Researcher: The target is zebrafish Noggin-2: QHHLRLRPLPSEGLPVPDLIENPDPEHDPREQDLSEKTLLKKLGSNFDANFMSIHLPAQLNASAPPELPRLPMPAELKKLDLTETPYGRRVKVGKKARRKFLQWLWMYTHCPVLYTWKDLGLRFWPRYIKEGNCFSERSCSFPEGMSCKPVKAVTKTFLRWYCQGFMRQKYCTWIQVQYPIISQCKCSC

The starting minibinder is: SKEELEEELRELFMELHEYFSSGGSSDSEELKAIVQKILAVFAKYSEYGDDDSDFEDAFEFAKALVQ

Structure prediction before any mutation:
């Protein structure tokens, strides 16, 4: 499940509702409530184009599933001298076999964060957020039994359209809310 | 035993994860030691005959190094 409605870390903001909200013309923001200049001023320095967007991002338009991020093998690992073992025996091993082993080892040992864009709907501004999730489609160890889990998040602030006073008058305004975005994953049990 | 080797491998993979997650690529001797230990345990583990074709290349590499 995505964490826009649920957070791995505590938050002072209001709970984020489900992604799909039924339209309600009586309570939804109207054109006059959506002034970009006004809302950018209200959000101020909390606007971060790396994690949020006012306009539909190109990736959300794409129908293809997200691909596993390509992380190059560290140079340190590539250059590792394995011709000498801790048992004191020196063995000549082919360069291709060594590269295959190191590639396999790298593939099984890192835990990337997958970032995808998500449409928060009409009652959030900016409407689109970059959400992070740990890659979880395979074990991150041999033997199997460990998986990538979140260990760090960055907190981002946006605006939530919030209404009170349902008796005779409705008061709706944009309030600041905070949401943690997963920024680091680690292999664990 | 097979279970002891599996636990040892799990611990070594944890060490490797900690090495890379600390952002440290400054100690190539530490990385070498971890990888050499993994290879040594792989060579012993491969003797239990539970080889998966996806891991055969890793086991063959490990066996070559410890003979």
């Amino acid at each position: 499940q995505h964490h826009l409605r649920l957070r791995p870390l505590p938050s002072e903001g209001l709970p984020v509702p489900d992604l799909i909200e039924n339209p309600d013309p009586e309570h939804d923001p109207r054109e006059q409530d959506l002034s970009e200049k006004t809302l950018l001023k209200k959000l101020g320095s909390n606007f971060d184009a790396n994690f949020m967007s006012i306009h539909l991002p190109a990736q959300l338009n794409a129908s293809a599933p997200p691909e596993l991020p390509r992380l190059p093998m560290p140079a340190e690992l590539k250059k590792l001298d394995l011709t000498e073992t801790p048992y004191g025996r020196r063995v000549k091993v082919g360069k291709k076999a060594r590269r295959k082993f190191l590639q396999w080892l790298w593939m099984y040992t890192h835990c990337p964060v997958l970032y995808t864009w998500k449409d928060l709907g009409l009652r959030f501004w900016p409407r689109y957020i970059k959400e992070g999730n740990c890659f979880s489609e395979r074990s991150c160890s041999f033997p199997e039994g460990m998986s990538c889990k979140p260990v760090k998040a960055v907190t981002k602030t946006f605006l939530r359209w919030y209404c009170q006073g349902f008796m005779r008058q409705k008061y709706c305004t944009w309030i600041q809310v905070q949401y943690p975005i997963i920024s680091q994953c680690k292999c664990s049990c | 035993s097979k279970e002891e080797l599996e636990e040892e491998l799990r611990e070594l993979f944890m060490e490797l994860h900690e090495y890379f997650s600390s952002g440290g690529s400054s100690d190539s001797e530490e990385l070498k030691a971890i990888v050499q230990k993994i290879l040594a345990v792989f060579a012993k583990y491969s003797e239990y005959g539970d080889d998966d074709s996806d891991f055969e290349d890793a086991f063959e590499f490990a066996k070559a190094l410890v003979q």

Modeller: Every structure and every change in binding here is a prediction, not a measurement.

Researcher: What do the binder mutations Arg10Trp, Phe13Met and Leu31Thr do in the first round?

Modeller: Arg10 rests on target Met146, Phe13 among target Trp104, Leu105, Thr109, Ser141 and Phe142, and Leu31 against target Glu76, Leu77 and Leu80. The variant scores far below the starting design, which stays the parent. It cannot be placed reliably on the target, so contacts offer no explanation.

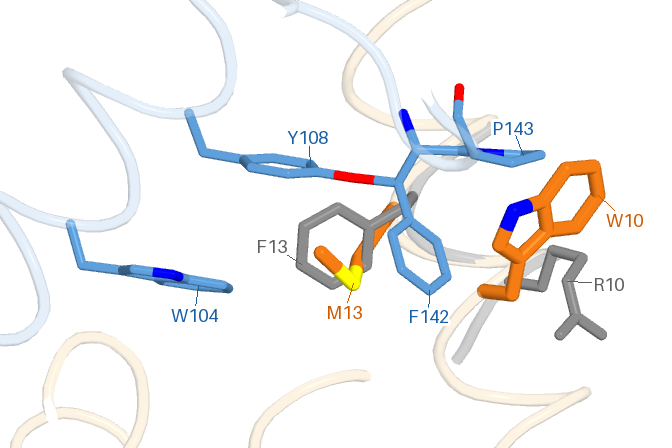
Phe13Met and Arg10Trp near target Trp104 and Phe142, with the old binder overlaid on the new pose, old side chains gray, new ones orange and target residues blue. Dashes in these pictures mark polar contacts in a single prediction; only those that persist from model to model count as bonds in the text.

Researcher: What about Phe13Val, Ala58Leu and Ala64Phe?

Modeller: Phe13 occupies that same patch, Ala58 meets target Phe101 and Trp104, and Ala64 grazes target Val91. The result is about level with the parent, so nothing is kept. Val13 only skims its neighbors, while Leu58 adds target Lys100 and Phe64 settles on Val91, perhaps compensating.

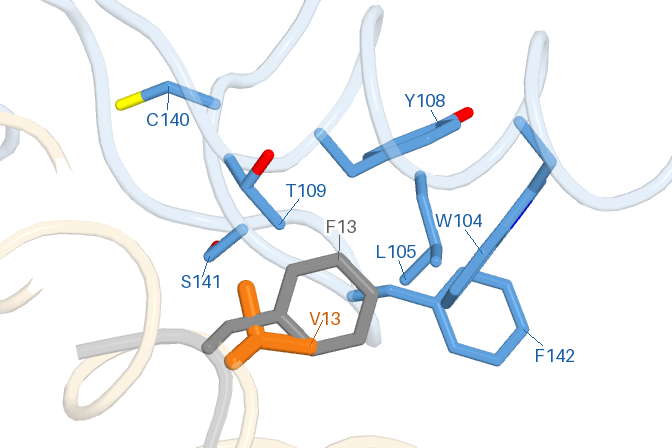
Phe13Val beside target Trp104, Thr109 and Phe142.

Researcher: And His17Phe, Asp27His and Leu65Ile?

Modeller: His17 hydrogen-bonds to the target backbone at Thr109 and Cys140, Asp27 brushes target Glu76, and Leu65 touches target Val93. The modelled interface deteriorates. Phe17 fits against target Thr109, His110 and Cys187 without those bonds, His27 has no stable partner, and Ile65 adds target Leu82. Leaving backbone polar groups unpaired may be the cost.

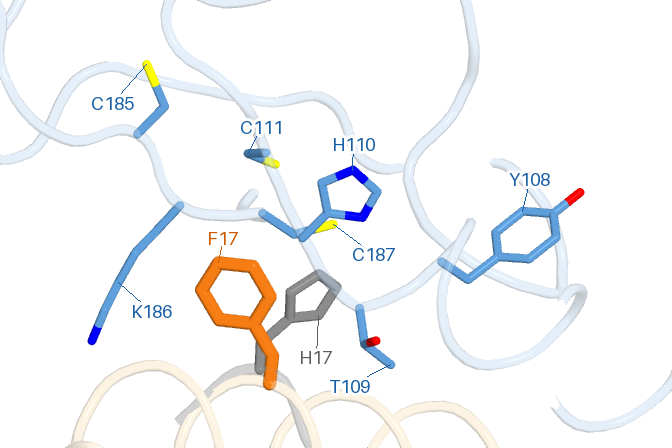
His17Phe beside target Thr109, His110 and Cys187.

Researcher: How do Phe13His, His17Asn and Glu18Asp fare?

Modeller: Phe13 supplies packing, His17 bonds to the target backbone, and Glu18 forms a salt bridge with target Lys186. The calculation has no clear preference, and the parent stays. His13 bonds to the backbone of target Tyr108 and Phe142, Asn17 to that of Thr109 and Cys187, and Asp18 keeps the bridge. Polar replacements may be tolerated because they find partners.

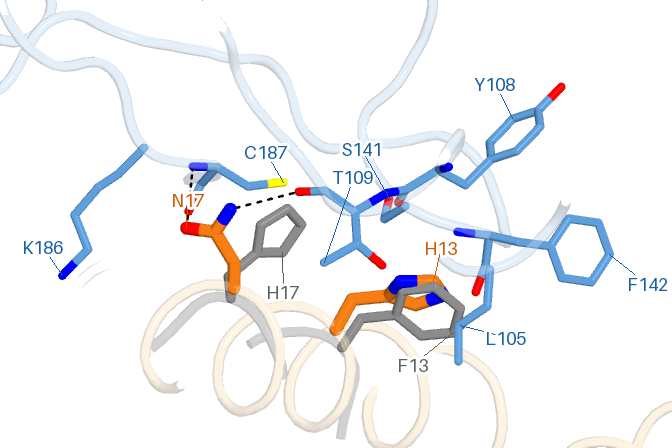
Phe13His and His17Asn near target Tyr108, Thr109, Phe142 and Cys187.

Researcher: What happens with Tyr45Leu, Phe61Val and Ala64Phe?

Modeller: Tyr45 touches target Phe142, Phe61 spans target Leu82, Val93, Ala97, Arg98 and Phe101, and Ala64 grazes target Val91. This scores about the same and is not kept. Leu45 loses steady contact and Val61 retains only Val93 and Ala97. Phe64 leans on Val91, possibly offsetting those losses.

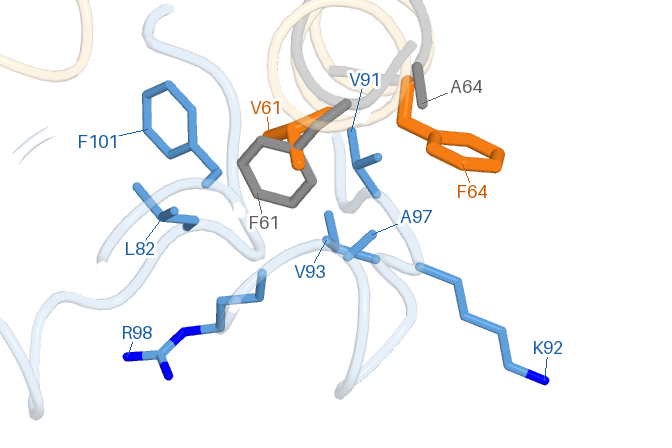
Phe61Val and Ala64Phe near target Val91, Val93 and Ala97.

Researcher: What of Phe13Met, Lys32Phe and Ala58His?

Modeller: Phe13 and Ala58 both contact target Trp104, and Lys32 lies on target Leu80. The modelled interface holds steady, and the parent remains. Met13 meets target Leu105 and Tyr108, Phe32 keeps Leu80, and His58 adds target Lys100. Met13 alone therefore seems unlikely to explain the first round.

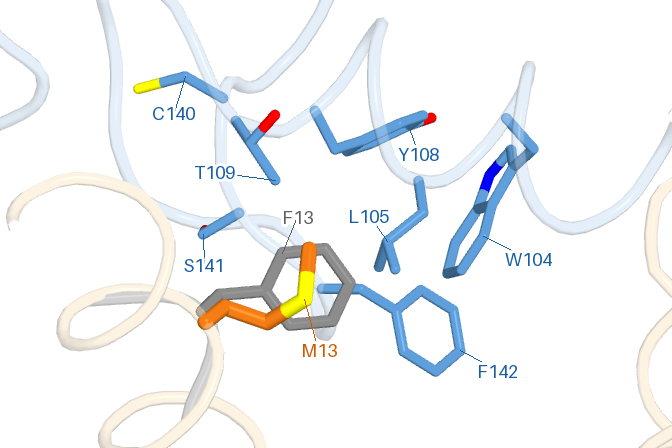
Phe13Met beside target Trp104, Leu105 and Tyr108.

Researcher: And His17Asn, Ala40Glu and Phe55Tyr?

Modeller: His17 bonds to target Thr109 and Cys140, Ala40 brushes target Tyr87, and Phe55 sits among target Trp104, Tyr108 and Phe142. The variant roughly ties with the parent and is set aside. Asn17 packs here without hydrogen bonds, Glu40 reaches target Pro86, and Tyr55 preserves the aromatic contacts, which may be enough.

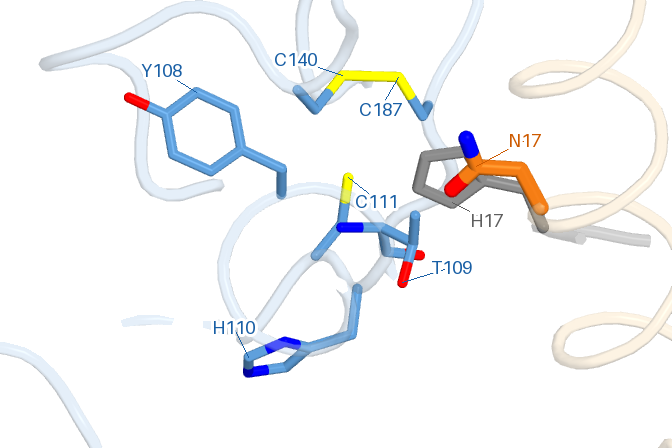
His17Asn beside target Thr109, Cys140 and Cys187.

Researcher: What follows from Ser22Asp, Asp57Glu and Ala58Phe?

Modeller: Ser22 has no lasting contact, Asp57 pairs with target Lys100, and Ala58 faces target Phe101 and Trp104. The modelled interface improves, making this the parent. Asp22 remains free, Glu57 both pairs with and packs against Lys100, and Phe58 covers Lys100, Phe101 and Trp104. The larger side chains plausibly bury more surface, though no mutation is isolated.

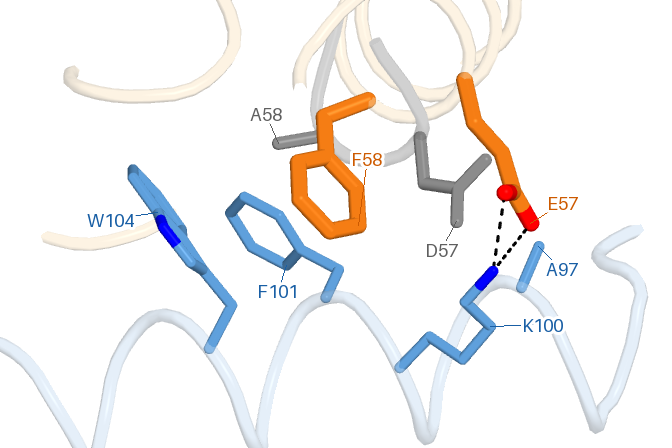
Ala58Phe and Asp57Glu near target Lys100, Phe101 and Trp104.

Researcher: On that parent, what about Leu9Ile, Arg10Asn and Phe58Leu?

Modeller: Leu9 touches target Phe142, Arg10 bonds to the backbone of target Glu144, and Phe58 covers the patch just described. The outcome is essentially unchanged, so the parent stands. Ile9 and Leu58 keep the same partners, and Asn10 makes a backbone bond with Phe142. Leucine seems an adequate hydrophobic substitute at 58.

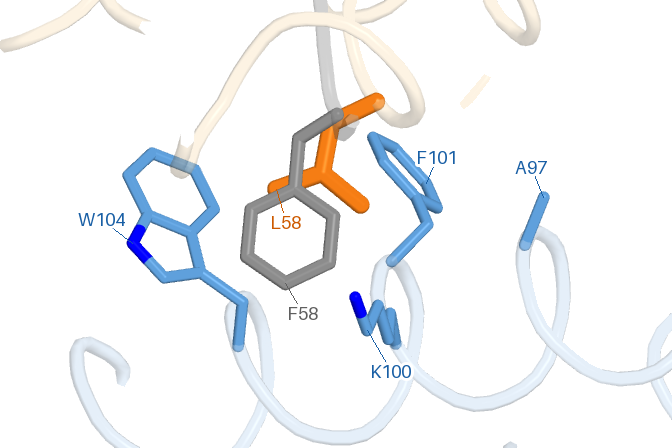
Phe58Leu beside target Lys100, Phe101 and Trp104.

Researcher: How about His17Asn, Phe55Gln and Phe58Pro?

Modeller: His17 bonds to the backbone of target Tyr108, Thr109 and Cys140, and both phenylalanines contact target Trp104. The calculation disfavors this set. Asn17 bonds only to Thr109, Gln55 disengages, and Pro58 loses target Lys100. Lost aromatic packing and a proline within a helix are both plausible causes.

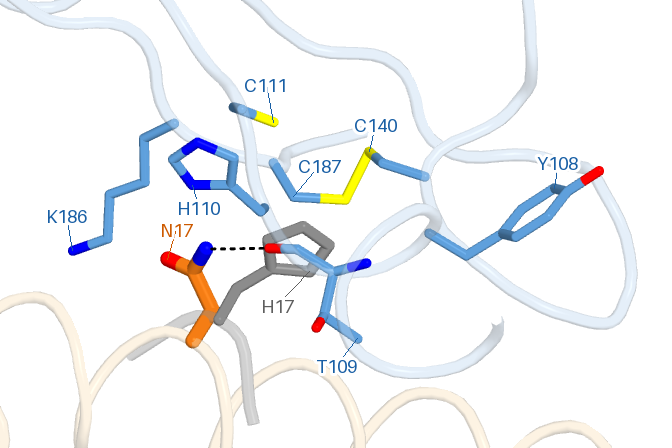
His17Asn near target Tyr108, Thr109 and Cys140.

Researcher: What do Phe20Arg, Ser21Val and Phe42Met give?

Modeller: Phe20 lies against target Pro74, Leu77 and Trp106, Ser21 grazes target Lys186, and Phe42 meets target Trp104 and Phe142. The variant scores above the parent and replaces it. Arg20 bonds to the backbone of target Trp106 and Thr109, Val21 brushes target Gln184, and Met42 contacts target Phe101 and Trp104. The new hydrogen bonds or methionine's flexible fit could be responsible.

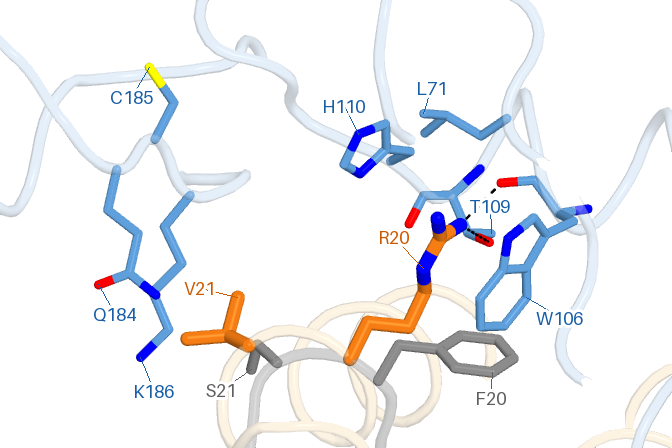
Phe20Arg and Ser21Val near target Trp106, Thr109 and Gln184.

Researcher: And His17Asn, Arg20Phe and Leu39Ile?

Modeller: His17 and Arg20 both bond to target Thr109, and Leu39 touches target Phe101. This combination is favored by the calculation and becomes the parent. Asn17 links the backbones of target Thr109 and Cys187, Phe20 regains its earlier partners, and Ile39 adds target Leu82. Arg20 is evidently dispensable. Earlier sets containing Asn17 bring no gain, so any benefit from it probably depends on its surroundings.

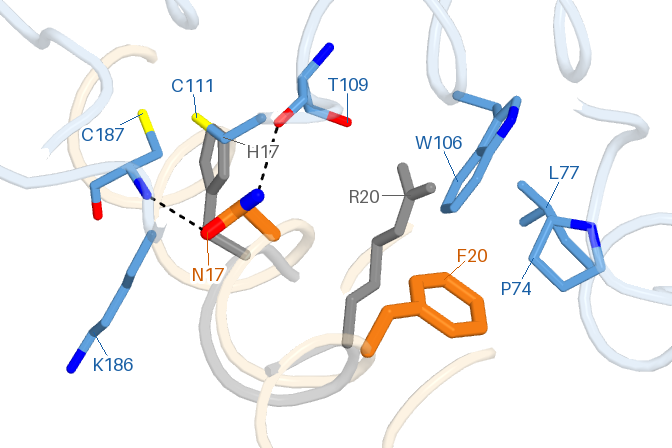
His17Asn and Arg20Phe near target Pro74, Trp106, Thr109 and Cys187.

Researcher: What comes of Phe55Tyr, Phe58Lys and Leu65Pro?

Modeller: Phe55 sits in the target's aromatic cluster, Phe58 on target Lys100, Phe101 and Trp104, and Leu65 on target Val91 and Val93. The design scores below the parent. Tyr55 gains a hydrogen bond to target Tyr108 and Pro65 a backbone bond with Val91, but Lys58 keeps only Trp104. A positive charge probably suits this greasy patch beside Lys100 poorly.

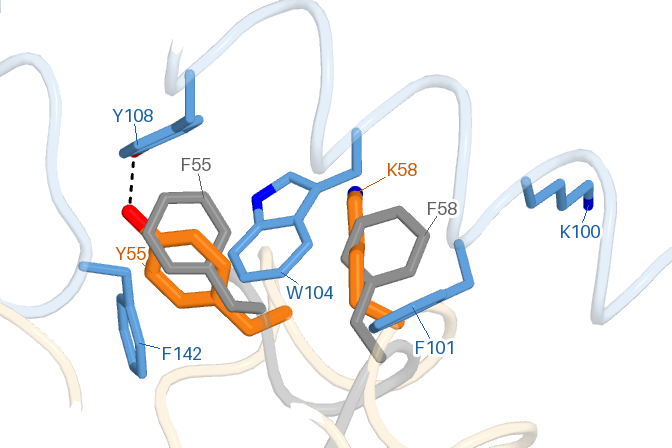
Phe55Tyr and Phe58Lys near target Lys100, Trp104 and Tyr108.

Researcher: How do Arg10Met, Met42Ile and Phe58Ile compare?

Modeller: Arg10 lies along a target loop, bonding to the Glu144 backbone, while Met42 and Phe58 share target Phe101 and Trp104. The modelled interface deteriorates. Met10 touches target Gly145 and Met146 without that bond, Ile42 loses Phe101, and Ile58 loses target Lys100. These losses may add up.

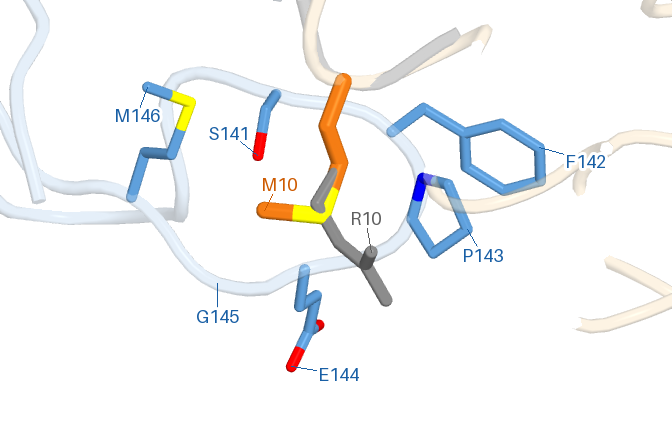
Arg10Met beside target Glu144, Gly145 and Met146.

Researcher: What about Glu6Trp, Phe55Trp and Gln67Asp?

Modeller: Glu6 rests on target Pro143, Phe55 on target Trp104, Tyr108 and Phe142, and Gln67 skims target Arg89. The calculation strongly disfavors the variant. Both tryptophans keep those partners, Trp55 adds target Ser141, and Asp67 grazes target Lys92. Binder Leu9 and Arg10 lose Pro143, hinting at crowding, but the contacts do not fully explain so large a drop.

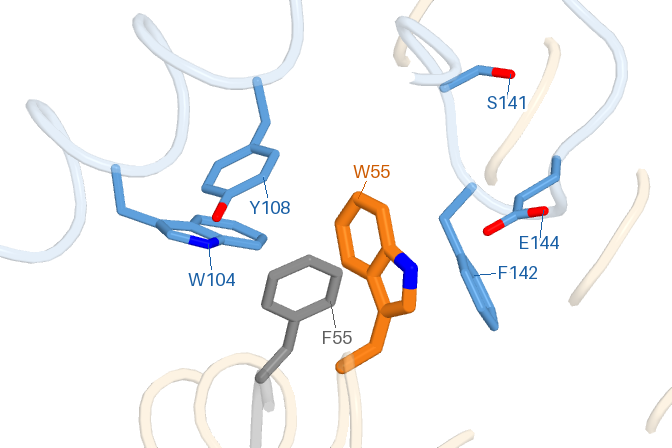
Phe55Trp beside target Trp104, Tyr108, Ser141 and Phe142.

Researcher: And Ser25Lys, Phe58Gly and Phe59Tyr?

Modeller: Ser25 brushes target Glu76, Phe58 covers target Phe101 and Trp104, and Phe59 meets target Phe142. This scores below the parent. All the replacements make only glancing contact with those partners. Glycine likely leaves a gap and may loosen the binder's helix, though Tyr59 could also contribute.

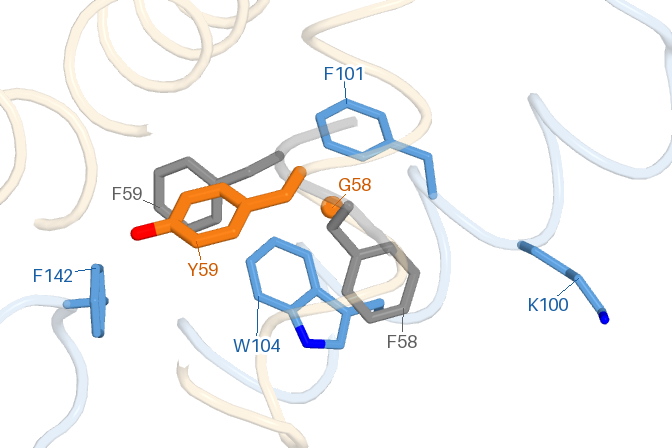
Phe58Gly and Phe59Tyr near target Phe101, Trp104 and Phe142.

Researcher: What happens with Met14Lys, Ser25Gly and Leu65Pro?

Modeller: Met14 contacts target Met146 and Ser188, Ser25 grazes target Glu76, and Leu65 meets target Val91 and Val93. The variant is neither favored nor disfavored, and the parent stays. Lys14 keeps Met146, while Gly25 and Pro65 make backbone bonds with Glu76 and Val91 respectively. With Pro65 and Tyr55 each tolerated in other company, Lys58 looks the likeliest liability in their shared round.

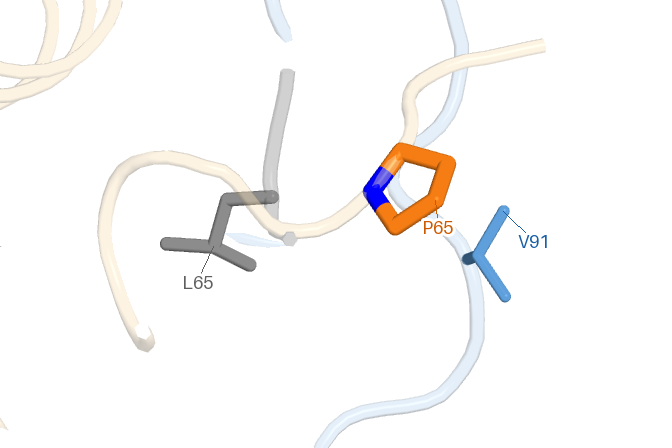
Leu65Pro beside target Val91, with the old binder overlaid on the new pose.

Researcher: How do Leu9Trp, Asn17Leu and Phe61Trp fare?

Modeller: Leu9 touches target Phe142 and Pro143, Asn17 bonds to target Thr109 and Cys187, and Phe61 spans target Val93, Ala97, Arg98 and Phe101. The design scores far below the parent, and its placement is too uncertain to read contacts. Leucine cannot make asparagine's side-chain bonds and the tryptophans may be too bulky, but both ideas are conjecture.

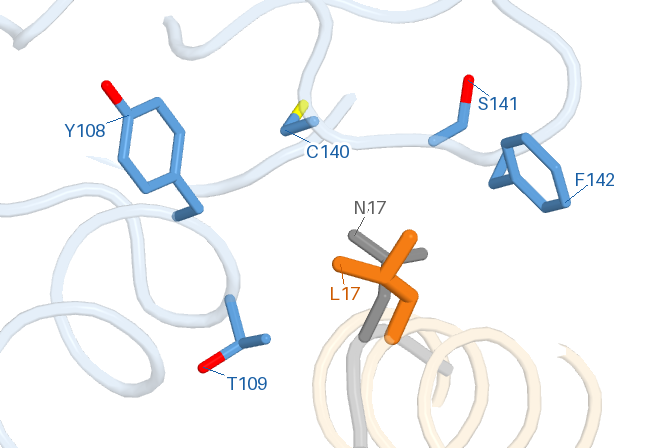
Asn17Leu near target Thr109 and Cys140, with the old binder overlaid on the new pose.

Researcher: Which design is best overall?

Modeller: The one carrying His17Asn, Ser21Val, Ser22Asp, Leu39Ile, Phe42Met, Asp57Glu and Ala58Phe. It scores far above the start, with a confidently predicted interface: SKEELEEELRELFMELNEYFVDGGSSDSEELKAIVQKIIAVMAKYSEYGDDDSDFEEFFEFAKALVQ

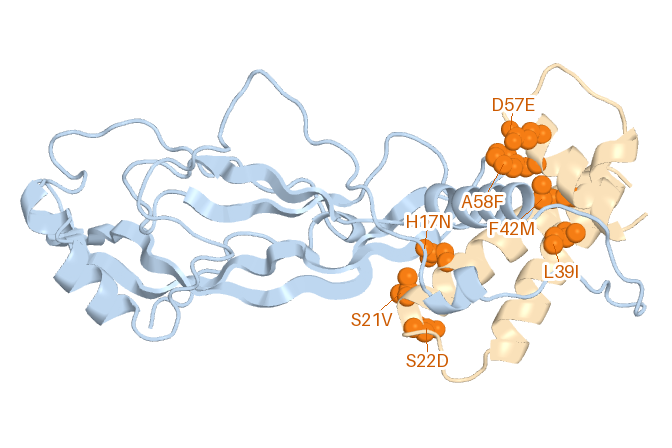
The final complex, with the target pale blue, the binder pale orange and side chains that differ from the start as orange spheres.

Researcher: What does this target want from a binder?

Modeller: The mutations come in groups, so individual preferences are inferred. The predictions favor hydrophobic cover over target Phe101, Trp104, Tyr108 and Phe142, supplied by binder Phe13, Ile39, Met42, Phe55, Phe58, Phe59 and Phe61. Position 58 suits phenylalanine or leucine and 55 phenylalanine or tyrosine, while 13 and 61 can tolerate smaller residues. Binder Phe20 and Leu31 extend the packing to target Leu77.

Around that core, they favor polar partners for the target backbone: asparagine or histidine at binder 17 for Thr109, and binder Arg10 for Glu144. Acidic residues at binder 18 and 57 pair with target Lys186 and Lys100.

The calculation disfavors sets with phenylalanine or leucine at binder 17, glutamine at 55, or glycine, proline, lysine or isoleucine at 58. Extra bulk also calls for caution, since every set introducing tryptophan, at binder 6, 9, 10, 55 or 61, scores far below its parent.